# Fitting a Nanobody to a Barstar Domain

Let's begin with a glutamate. It sits on a helix of our target, a barstar (barnase inhibitor) domain-containing protein from Actinomycetes, and four consecutive residues of our nanobody hydrogen-bond to it. Every structure and binding effect we discuss is computed, not measured.

Here is the target: MSEREYFACLGRRPGMFVGTASSFHQLTAFLTGYDQHAMRHGGQGLTGWHEWLVGGRGRSCNHAWPGQVLHIALPEGWNNIADLPPKDEKHAIKVLFQLLDEFAAEREASPGAQNSD

And here is the starting nanobody: ELQLVESGGGLVQAGGSLTVSCAASGFTFRTYPMGWSRQAPGKERELVAGIGILGSTHYADTVKGRFTISRDNAKNTLYLQMNSLKPEDTAMYYCARDAIVLTDGEEWDYWGQGTQVTVSG

Here is the predicted structure of the unmutated complex.
């Protein structure tokens, strides 16, 4: 199973990975753990993900990657990543998995293309 | 309130070029992946091209190299540039908003009314 296929499975059926009702905060915590495990064991994980998000936004800020995703998904802003309004949370989760798919596809197609302009 | 309005279709000779457009309103356009589907007479609707939130693109094998999808987030407009058109490209072309992300195509949750492209030749 490719990393892209794995992210797609996670996005379609998050309850299989993190329990019953999944929140944005739970899913970003799960993906952080996934990345930390990969880093300890020579896997690819989310290598390049933060930089890719920052490059795609065209703006830098001091947020970790979950905040970068929320800036893209909720351009009007948000207050608390762990307690998003239900409509905003549903949208942010959709955006998270769309962005992961775009990232994974670019990483698979062009392993050396992490050097973006 | 949500609207997708396609335009720019018409009659064109085989080997010719055409650009179709989709004007979007009623949602925050830049936060959604977008795409084009088409339906030829007597055939099922097929996905032609998709463009992601940060601009990654995907094309059906039948149009790869000939068609280019693009978006202008400032104008809330999606485009499809079609070059080297063939009679088999004759179809109604629909703009679609993506609600779910997949690797090569999506379950699209909304379509416009379409714009007809007819390739003679």
């Amino acid at each position: 199973m490719s990393e892209r296929e794995y992210f797609a499975c996670l996005g379609r059926r998050p309850g299989m990975f993190v329990g019953t009702a999944s929140s944005f905060h739970q899913l970003t915590a799960f993906l952080t753990g996934y990345d930390q495990h990969a880093m300890r064991h020579g896997g690819q994980g989310l290598t390049g993900w933060h930089e890719w998000l920052v490059g795609g936004r065209g703006r830098s800020c001091n947020h970790a990657w979950p905040g970068q995703v929320l800036h893209i998904a909720l351009p009007e802003g948000w207050n608390n990543i762990a307690d998003l309004p239900p409509k905003d949370e549903k949208h942010a989760i959709k955006v998270l998995f769309q962005l992961l798919d775009e990232f994974a596809a670019e990483r698979e197609a062009s392993p050396g293309a992490q050097n973006s302009d | 309130e949500l609207q997708l309005v396609e335009s720019g279709g018409g009659l064109v000779q085989a080997g010719g070029s055409l650009t179709v457009s989709c004007a979007a309103s009623g949602f925050t356009f830049r936060t959604y992946p977008m795409g084009w589907s088409r339906q030829a007479p007597g055939k099922e609707r097929e996905l032609v091209a998709g463009i992601g939130i940060l601009g990654s693109t995907h094309y059906a094998d039948t149009v790869k190299g000939r068609f280019t999808i693009s978006r202008d987030n400032a104008k809330n407009t999606l485009y499809l540039q079609m070059n080297s058109l063939k009679p088999e490209d004759t179809a109604m072309y629909y703009c679609a908003r993506d609600a779910i992300v997949l690797t090569d195509g999506e379950e699209w949750d909304y379509w416009g009314q379409g714009t007809q492209v007819t390739v003679s030749g």

We number each chain sequentially, without an antibody scheme, which makes that glutamate Glu102. Of the nanobody's three binding loops, CDR2 cradles it and covers a hydrophobic patch next door. CDR1 lies against the target's Pro75 and His91, and CDR3 reaches its Gln98 and Asp101. Each step mutates only the nanobody, working from the best design so far.

## CDR1 and CDR2 along the helix

We start with tyrosine 32 to asparagine, isoleucine 53 to tyrosine and leucine 54 to methionine. Tyr32 rests on target His91. Ile53 and Leu54 cover the target's Trp52, Gly56, Val95, Gln98 and Leu99, and bond through their backbones to Glu102. For this trio, the model expects binding to fall sharply, and finds no reliable placement. The patch may prefer branched aliphatic side chains, but we cannot single out one mutation.

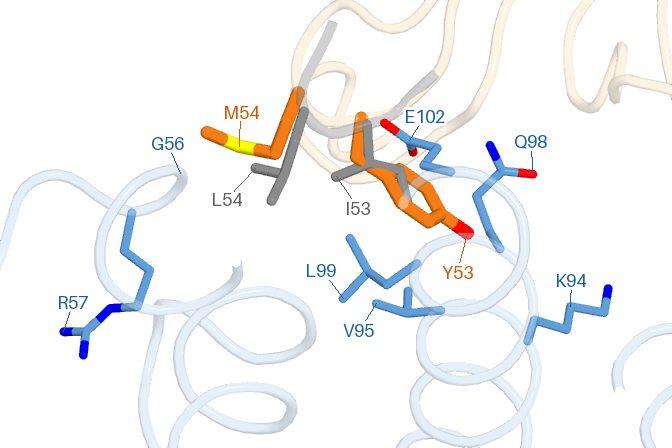
Isoleucine 53 to tyrosine and leucine 54 to methionine, overlaid on the earlier pose near Val95, Leu99 and Glu102, with old side chains gray, new ones orange and target residues blue. Here and below, any dashes link polar atoms that lie close in one sampled model; the text counts only contacts that most of the models share.

Next come threonine 31 to tyrosine, tyrosine 32 to leucine and glycine 55 to asparagine. Thr31 touches target Ala73 and Pro75, both CDR1 residues meet target His91, and Gly55 bonds to Glu102. This form of the binder is predicted to grip far less tightly, with no convincing pose. Crowding at 31 or 55 is plausible, as is the loss of an aromatic ring at 32.

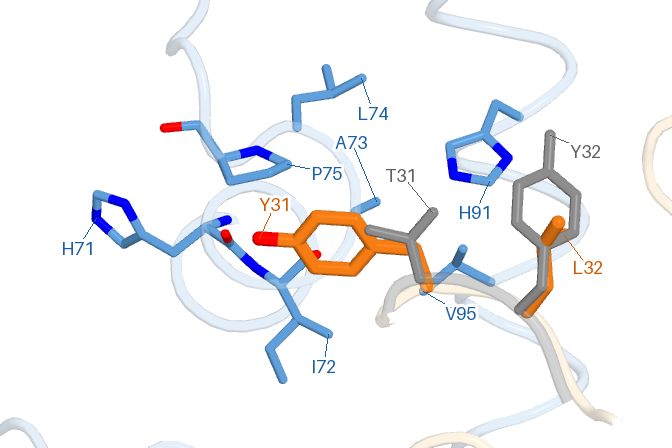
Threonine 31 to tyrosine and tyrosine 32 to leucine, overlaid on the earlier pose near target Ala73, Pro75 and His91.

Now take Gly55 alone, with its backbone bond to target Glu102. If we introduce glycine 55 to proline, what we see is much looser modelled binding, and no settled position. Proline lacks the amide hydrogen a carboxylate would accept, and its ring probably strains the turn.

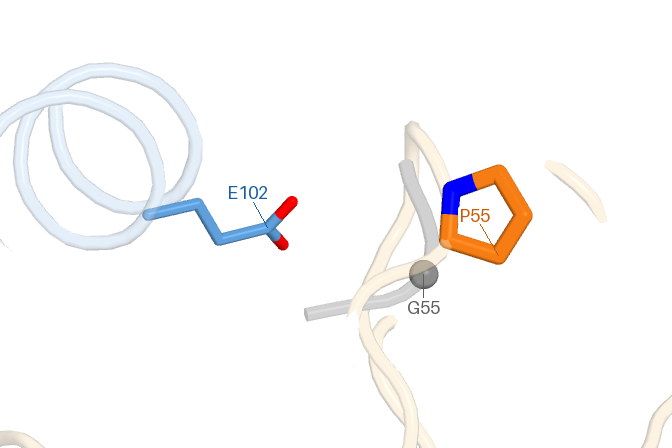
Glycine 55 to proline beside target Glu102.

The neighboring Ser56 touches and hydrogen-bonds to the same glutamate. For serine 56 to aspartate, the model reports severely impaired binding. It cannot place the nanobody with confidence, likely because two negative charges would face each other.

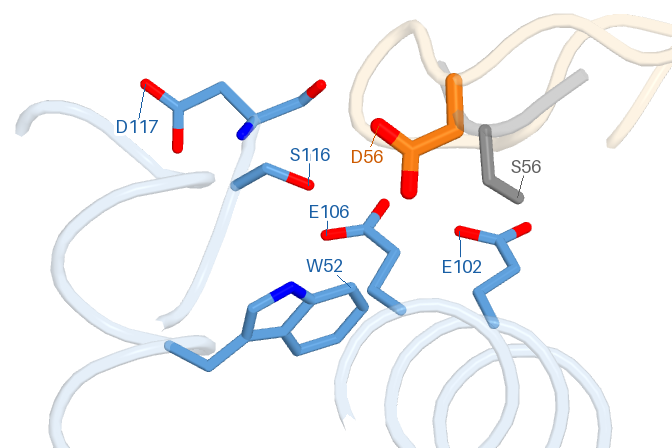
Serine 56 to aspartate near target Trp52, Glu102 and Glu106.

## The base of CDR3

Still on the starting design, we change aspartate 109 to leucine, at a position with no lasting target contact. Here the model expects binding to rise, and we carry Leu109 forward. The leucine makes no steady contact either, so the interface doesn't explain the gain.

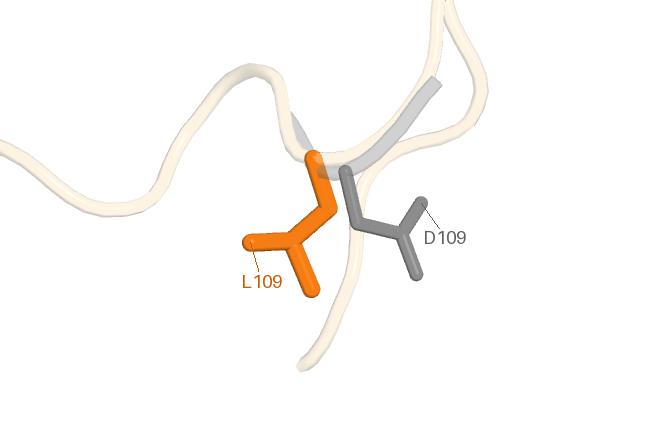
Aspartate 109 to leucine, with no target residue close enough to show.

## The CDR2 turn

The nanobody's Gly52 only grazes target Gln98 and Glu102. With glycine 52 to asparagine, the binder is predicted to grip far less tightly. No dependable pose emerges, and perhaps there is simply no room for that side chain.

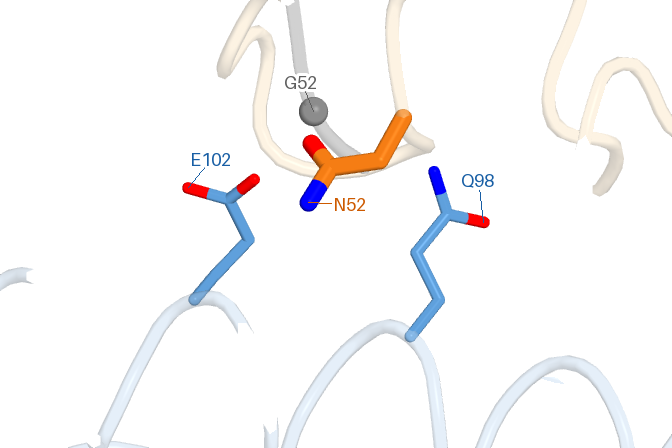
Glycine 52 to asparagine beside target Gln98 and Glu102.

Back to Ser56 and its bond to target Glu102. If we introduce serine 56 to arginine, we see much looser computed binding, with the placement uncertain. Opposite charge is apparently not enough: arginine may be too long to replace a short-range hydroxyl bond.

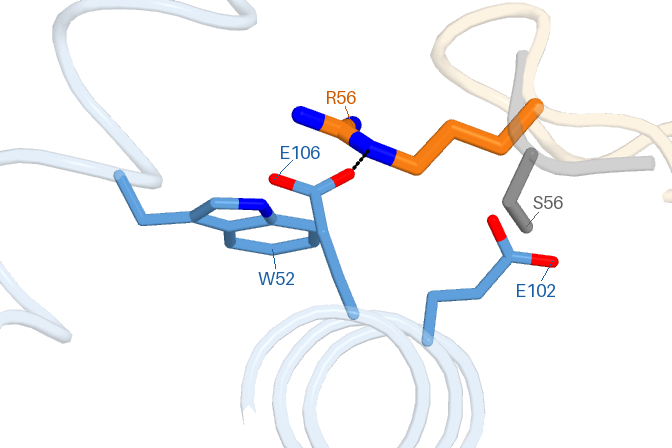
Serine 56 to arginine near target Trp52, Glu102 and Glu106.

What about serine 56 to threonine, at that same contact? The model reports improved binding, and Thr56 joins the best design so far. It holds target Glu102 through both side chain and backbone, and also touches and hydrogen-bonds to target Glu106. Threonine keeps the hydroxyl, and its extra methyl may steady the local conformation.

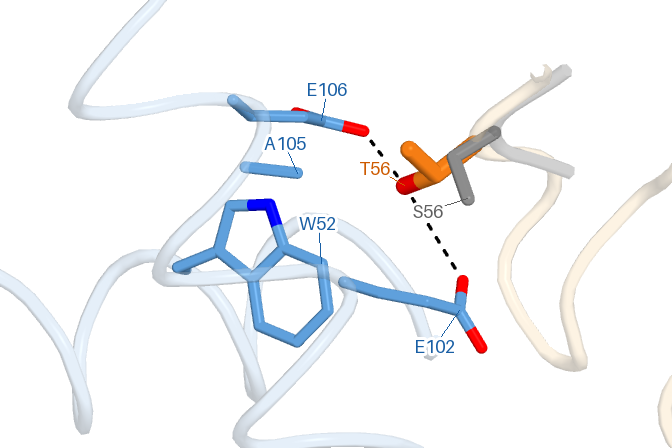
Serine 56 to threonine near target Glu102, Ala105 and Glu106.

## CDR1 and the target's loop

The nanobody's Phe29 has no consistent partner on the target. For phenylalanine 29 to serine, the model expects binding to rise, so we keep it. Ser29 merely brushes target Pro75 and Glu76, but the whole nanobody shifts. Its Arg30 gains salt bridges to target Glu76 and Asp88 and leans on His91, while its Thr31 gives up the Pro75 contact and the His91 hydrogen bond. The benefit is probably indirect, with a smaller residue letting the loop bring its arginine to two acids.

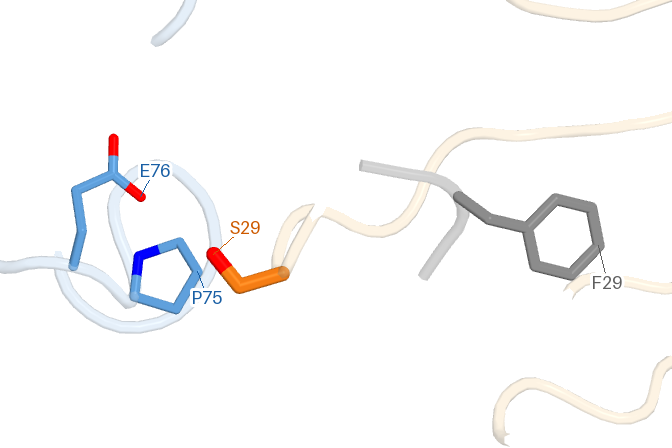
Phenylalanine 29 to serine near target Pro75 and Glu76, with the old binder overlaid on the new pose.

## The charged flanks of the site

In this shifted pose, Thr56 bonds to target Glu102 and Glu106, and we try threonine 56 to serine. The serine form is predicted to grip less tightly, so threonine stays. Serine makes the same contacts, which suggests that threonine's advantage lies in something subtler, such as restricted motion.

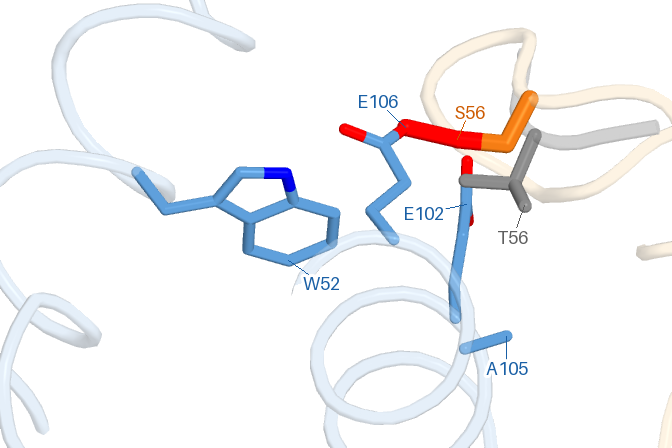
Threonine 56 to serine near target Glu102, Ala105 and Glu106.

Over in CDR3, Thr103 just skims target Arg4. If we introduce threonine 103 to glutamine, we see far looser modelled binding. The glutamine lightly touches target Arg12 instead, and such faint contacts don't account for so large a loss.

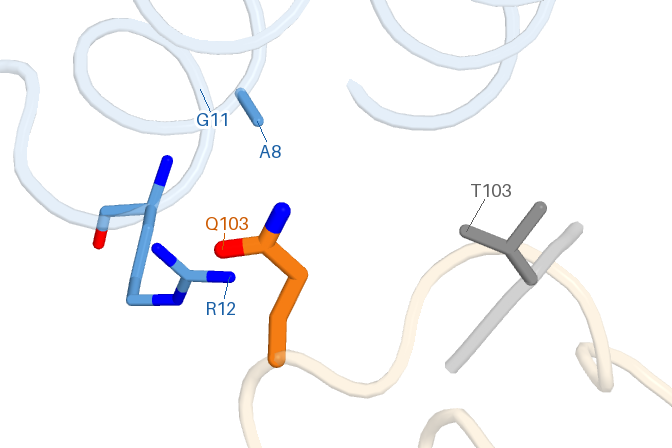
Threonine 103 to glutamine near target Ala8, Gly11 and Arg12, with the old binder overlaid on the new pose.

We return to Thr56 and its two target glutamates with threonine 56 to asparagine. The model reports badly impaired binding and offers no trustworthy pose. Asparagine can hydrogen-bond too, but its amide likely has the wrong reach and geometry to stand in for a hydroxyl.

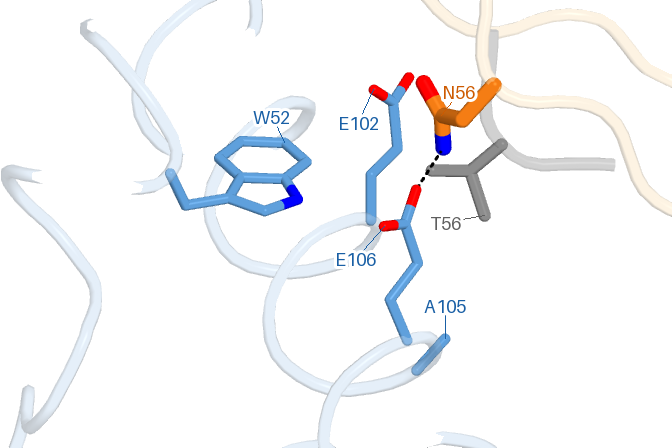
Threonine 56 to asparagine near target Trp52, Glu102 and Glu106.

In CDR3, Glu107 forms a salt bridge with target Arg12. For glutamate 107 to glutamine, the model expects binding to fall steeply, and the docking becomes uncertain. Glutamine is nearly the same shape but neutral, so the charge is probably what matters.

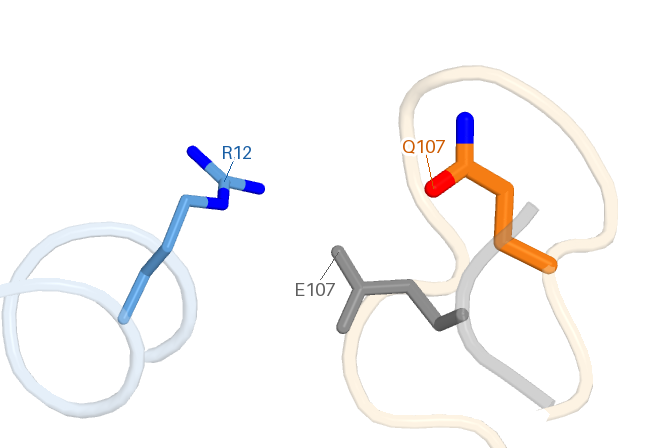
Glutamate 107 to glutamine beside target Arg12.

## The target's Lys94 and the hydrophobic patch

By now the nanobody's Leu109 makes glancing contact with target Lys94. With leucine 109 to aspartate, the binder is predicted to grip far less tightly, and has no clear pose. You might expect an acid to suit a nearby lysine, yet both directions of this swap favor leucine. An effect on the shape of CDR3 is possible, though the contacts don't establish it.

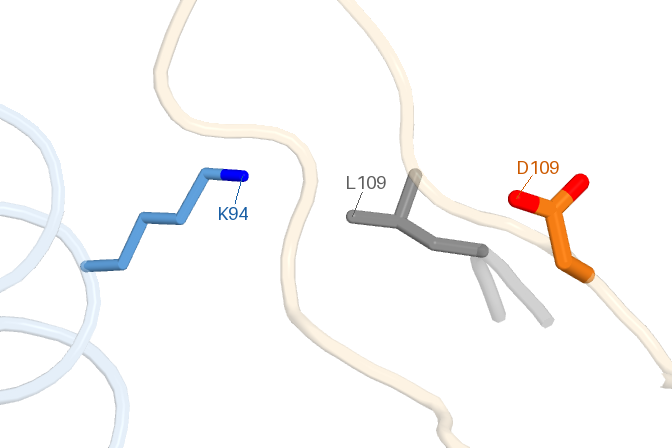
Leucine 109 to aspartate near target Lys94.

This step combines leucine 54 to serine, glycine 55 to aspartate and aspartate 98 to asparagine. Leu54 now covers target Trp52, Gly56, Ile72 and Leu99, and joins Gly55 in holding Glu102. Asp98, in CDR3, forms a salt bridge with target Lys94 and a hydrogen bond with target Gln98. If we introduce all three, we see much looser computed binding and no credible placement. Any could contribute: we strip away hydrophobic surface, put an acid beside an acid and neutralize a salt bridge.

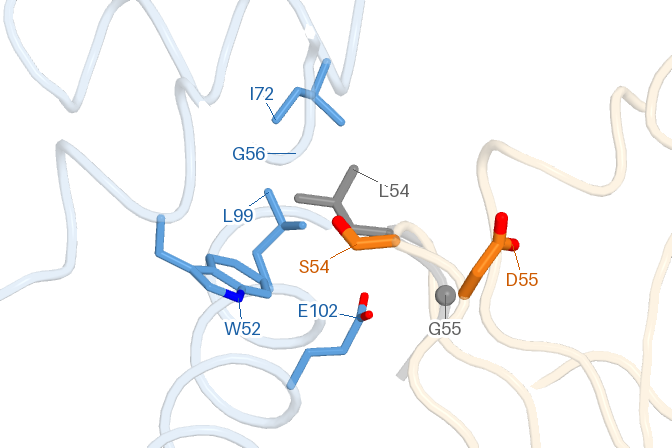
Leucine 54 to serine and glycine 55 to aspartate, overlaid on the earlier pose near target Trp52, Ile72, Leu99 and Glu102.

Now consider aspartate 98 to alanine on its own, at that link to target Lys94 and Gln98. The model reports greatly impaired binding, with the pose unresolved. A methyl group can supply neither the salt bridge nor the hydrogen bond, which suggests that Asp98 is an anchor.

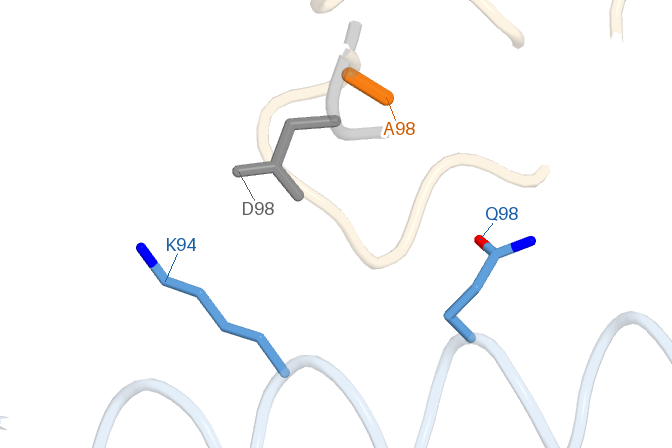
Aspartate 98 to alanine beside target Lys94 and Gln98.

## CDR3 and the target's Arg12

Here we change isoleucine 100 to leucine, glycine 105 to aspartate and glutamate 107 to aspartate. Ile100 sits against target Phe97, Gly105 has no regular partner, and Glu107 pairs with target Arg12. For this set, the model expects binding to rise, and all three enter the best design so far. Leu100 keeps Phe97 and adds target Gly11 and Arg12, Asp107 preserves the salt bridge, and Asp105 finds no steady contact. Broader packing may help, as may extra negative charge, but we can't apportion the credit.

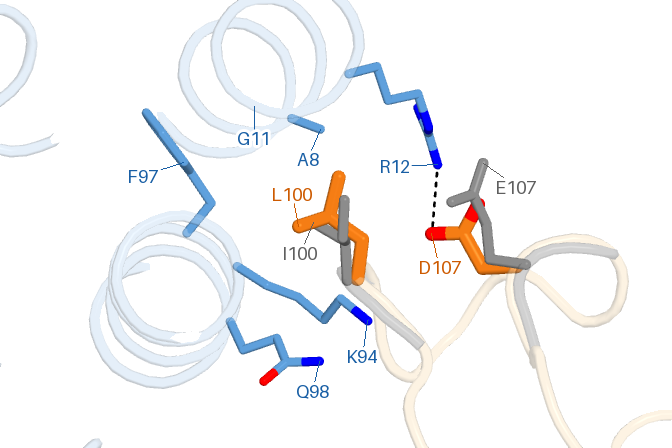
Isoleucine 100 to leucine and glutamate 107 to aspartate near target Gly11, Arg12 and Phe97.

The nanobody's Val101 rests against the target's Asp101. With valine 101 to alanine, the binder is predicted to grip about as tightly, and valine stays. Alanine only grazes target Arg12 and Asp101, while the nanobody's Ser29 gains a hydrogen bond to target Glu76. Perhaps valine contributes little, or the distant bond compensates.

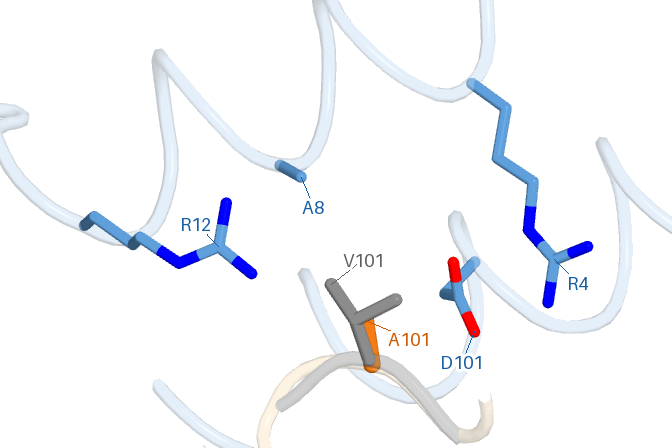
Valine 101 to alanine near target Arg4, Ala8, Arg12 and Asp101.

## The whole interface

Our best design overall is: ELQLVESGGGLVQAGGSLTVSCAASGFTSRTYPMGWSRQAPGKERELVAGIGILGTTHYADTVKGRFTISRDNAKNTLYLQMNSLKPEDTAMYYCARDALVLTDDEDWLYWGQGTQVTVSG

It carries Ser29, Thr56, Leu100, Asp105, Asp107 and Leu109. It is predicted to bind far better than the starting nanobody, through a confidently modelled interface.

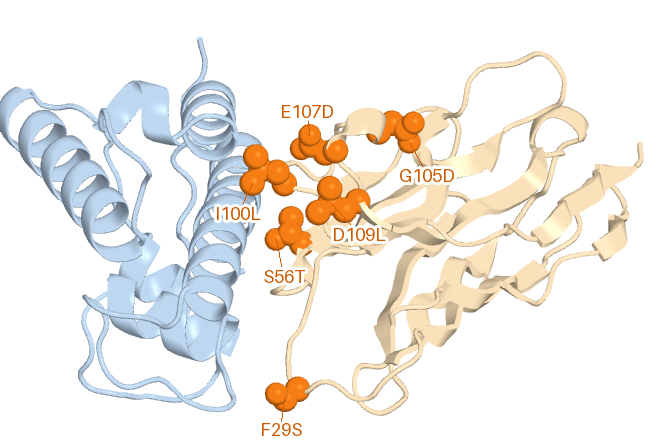
The final complex, with the target pale blue, the binder pale orange and the changed side chains as orange spheres.

So what does this target want? In CDR2, the predictions favor a backbone that cradles target Glu102, with glycines at 52 and 55 and a small hydroxyl side chain at 56, preferably threonine. Ile53 and Leu54 cover the hydrophobic patch, though neither is tested alone. In CDR1, they favor serine at 29, with Arg30 reaching target Glu76 and Asp88.

In CDR3, they favor acids facing the target's basic residues: Asp98 for its Lys94, and Asp104 and Asp107 for its Arg12. They also favor an aliphatic residue at 100 against target Phe97 and, for less clear reasons, threonine at 103 and leucine at 109. Position 101 tolerates alanine.

As for what to avoid, the predictions warn against proline or added bulk at the CDR2 glycines, a charge or an amide at 56, and neutralizing the nanobody's acids at 98 or 107.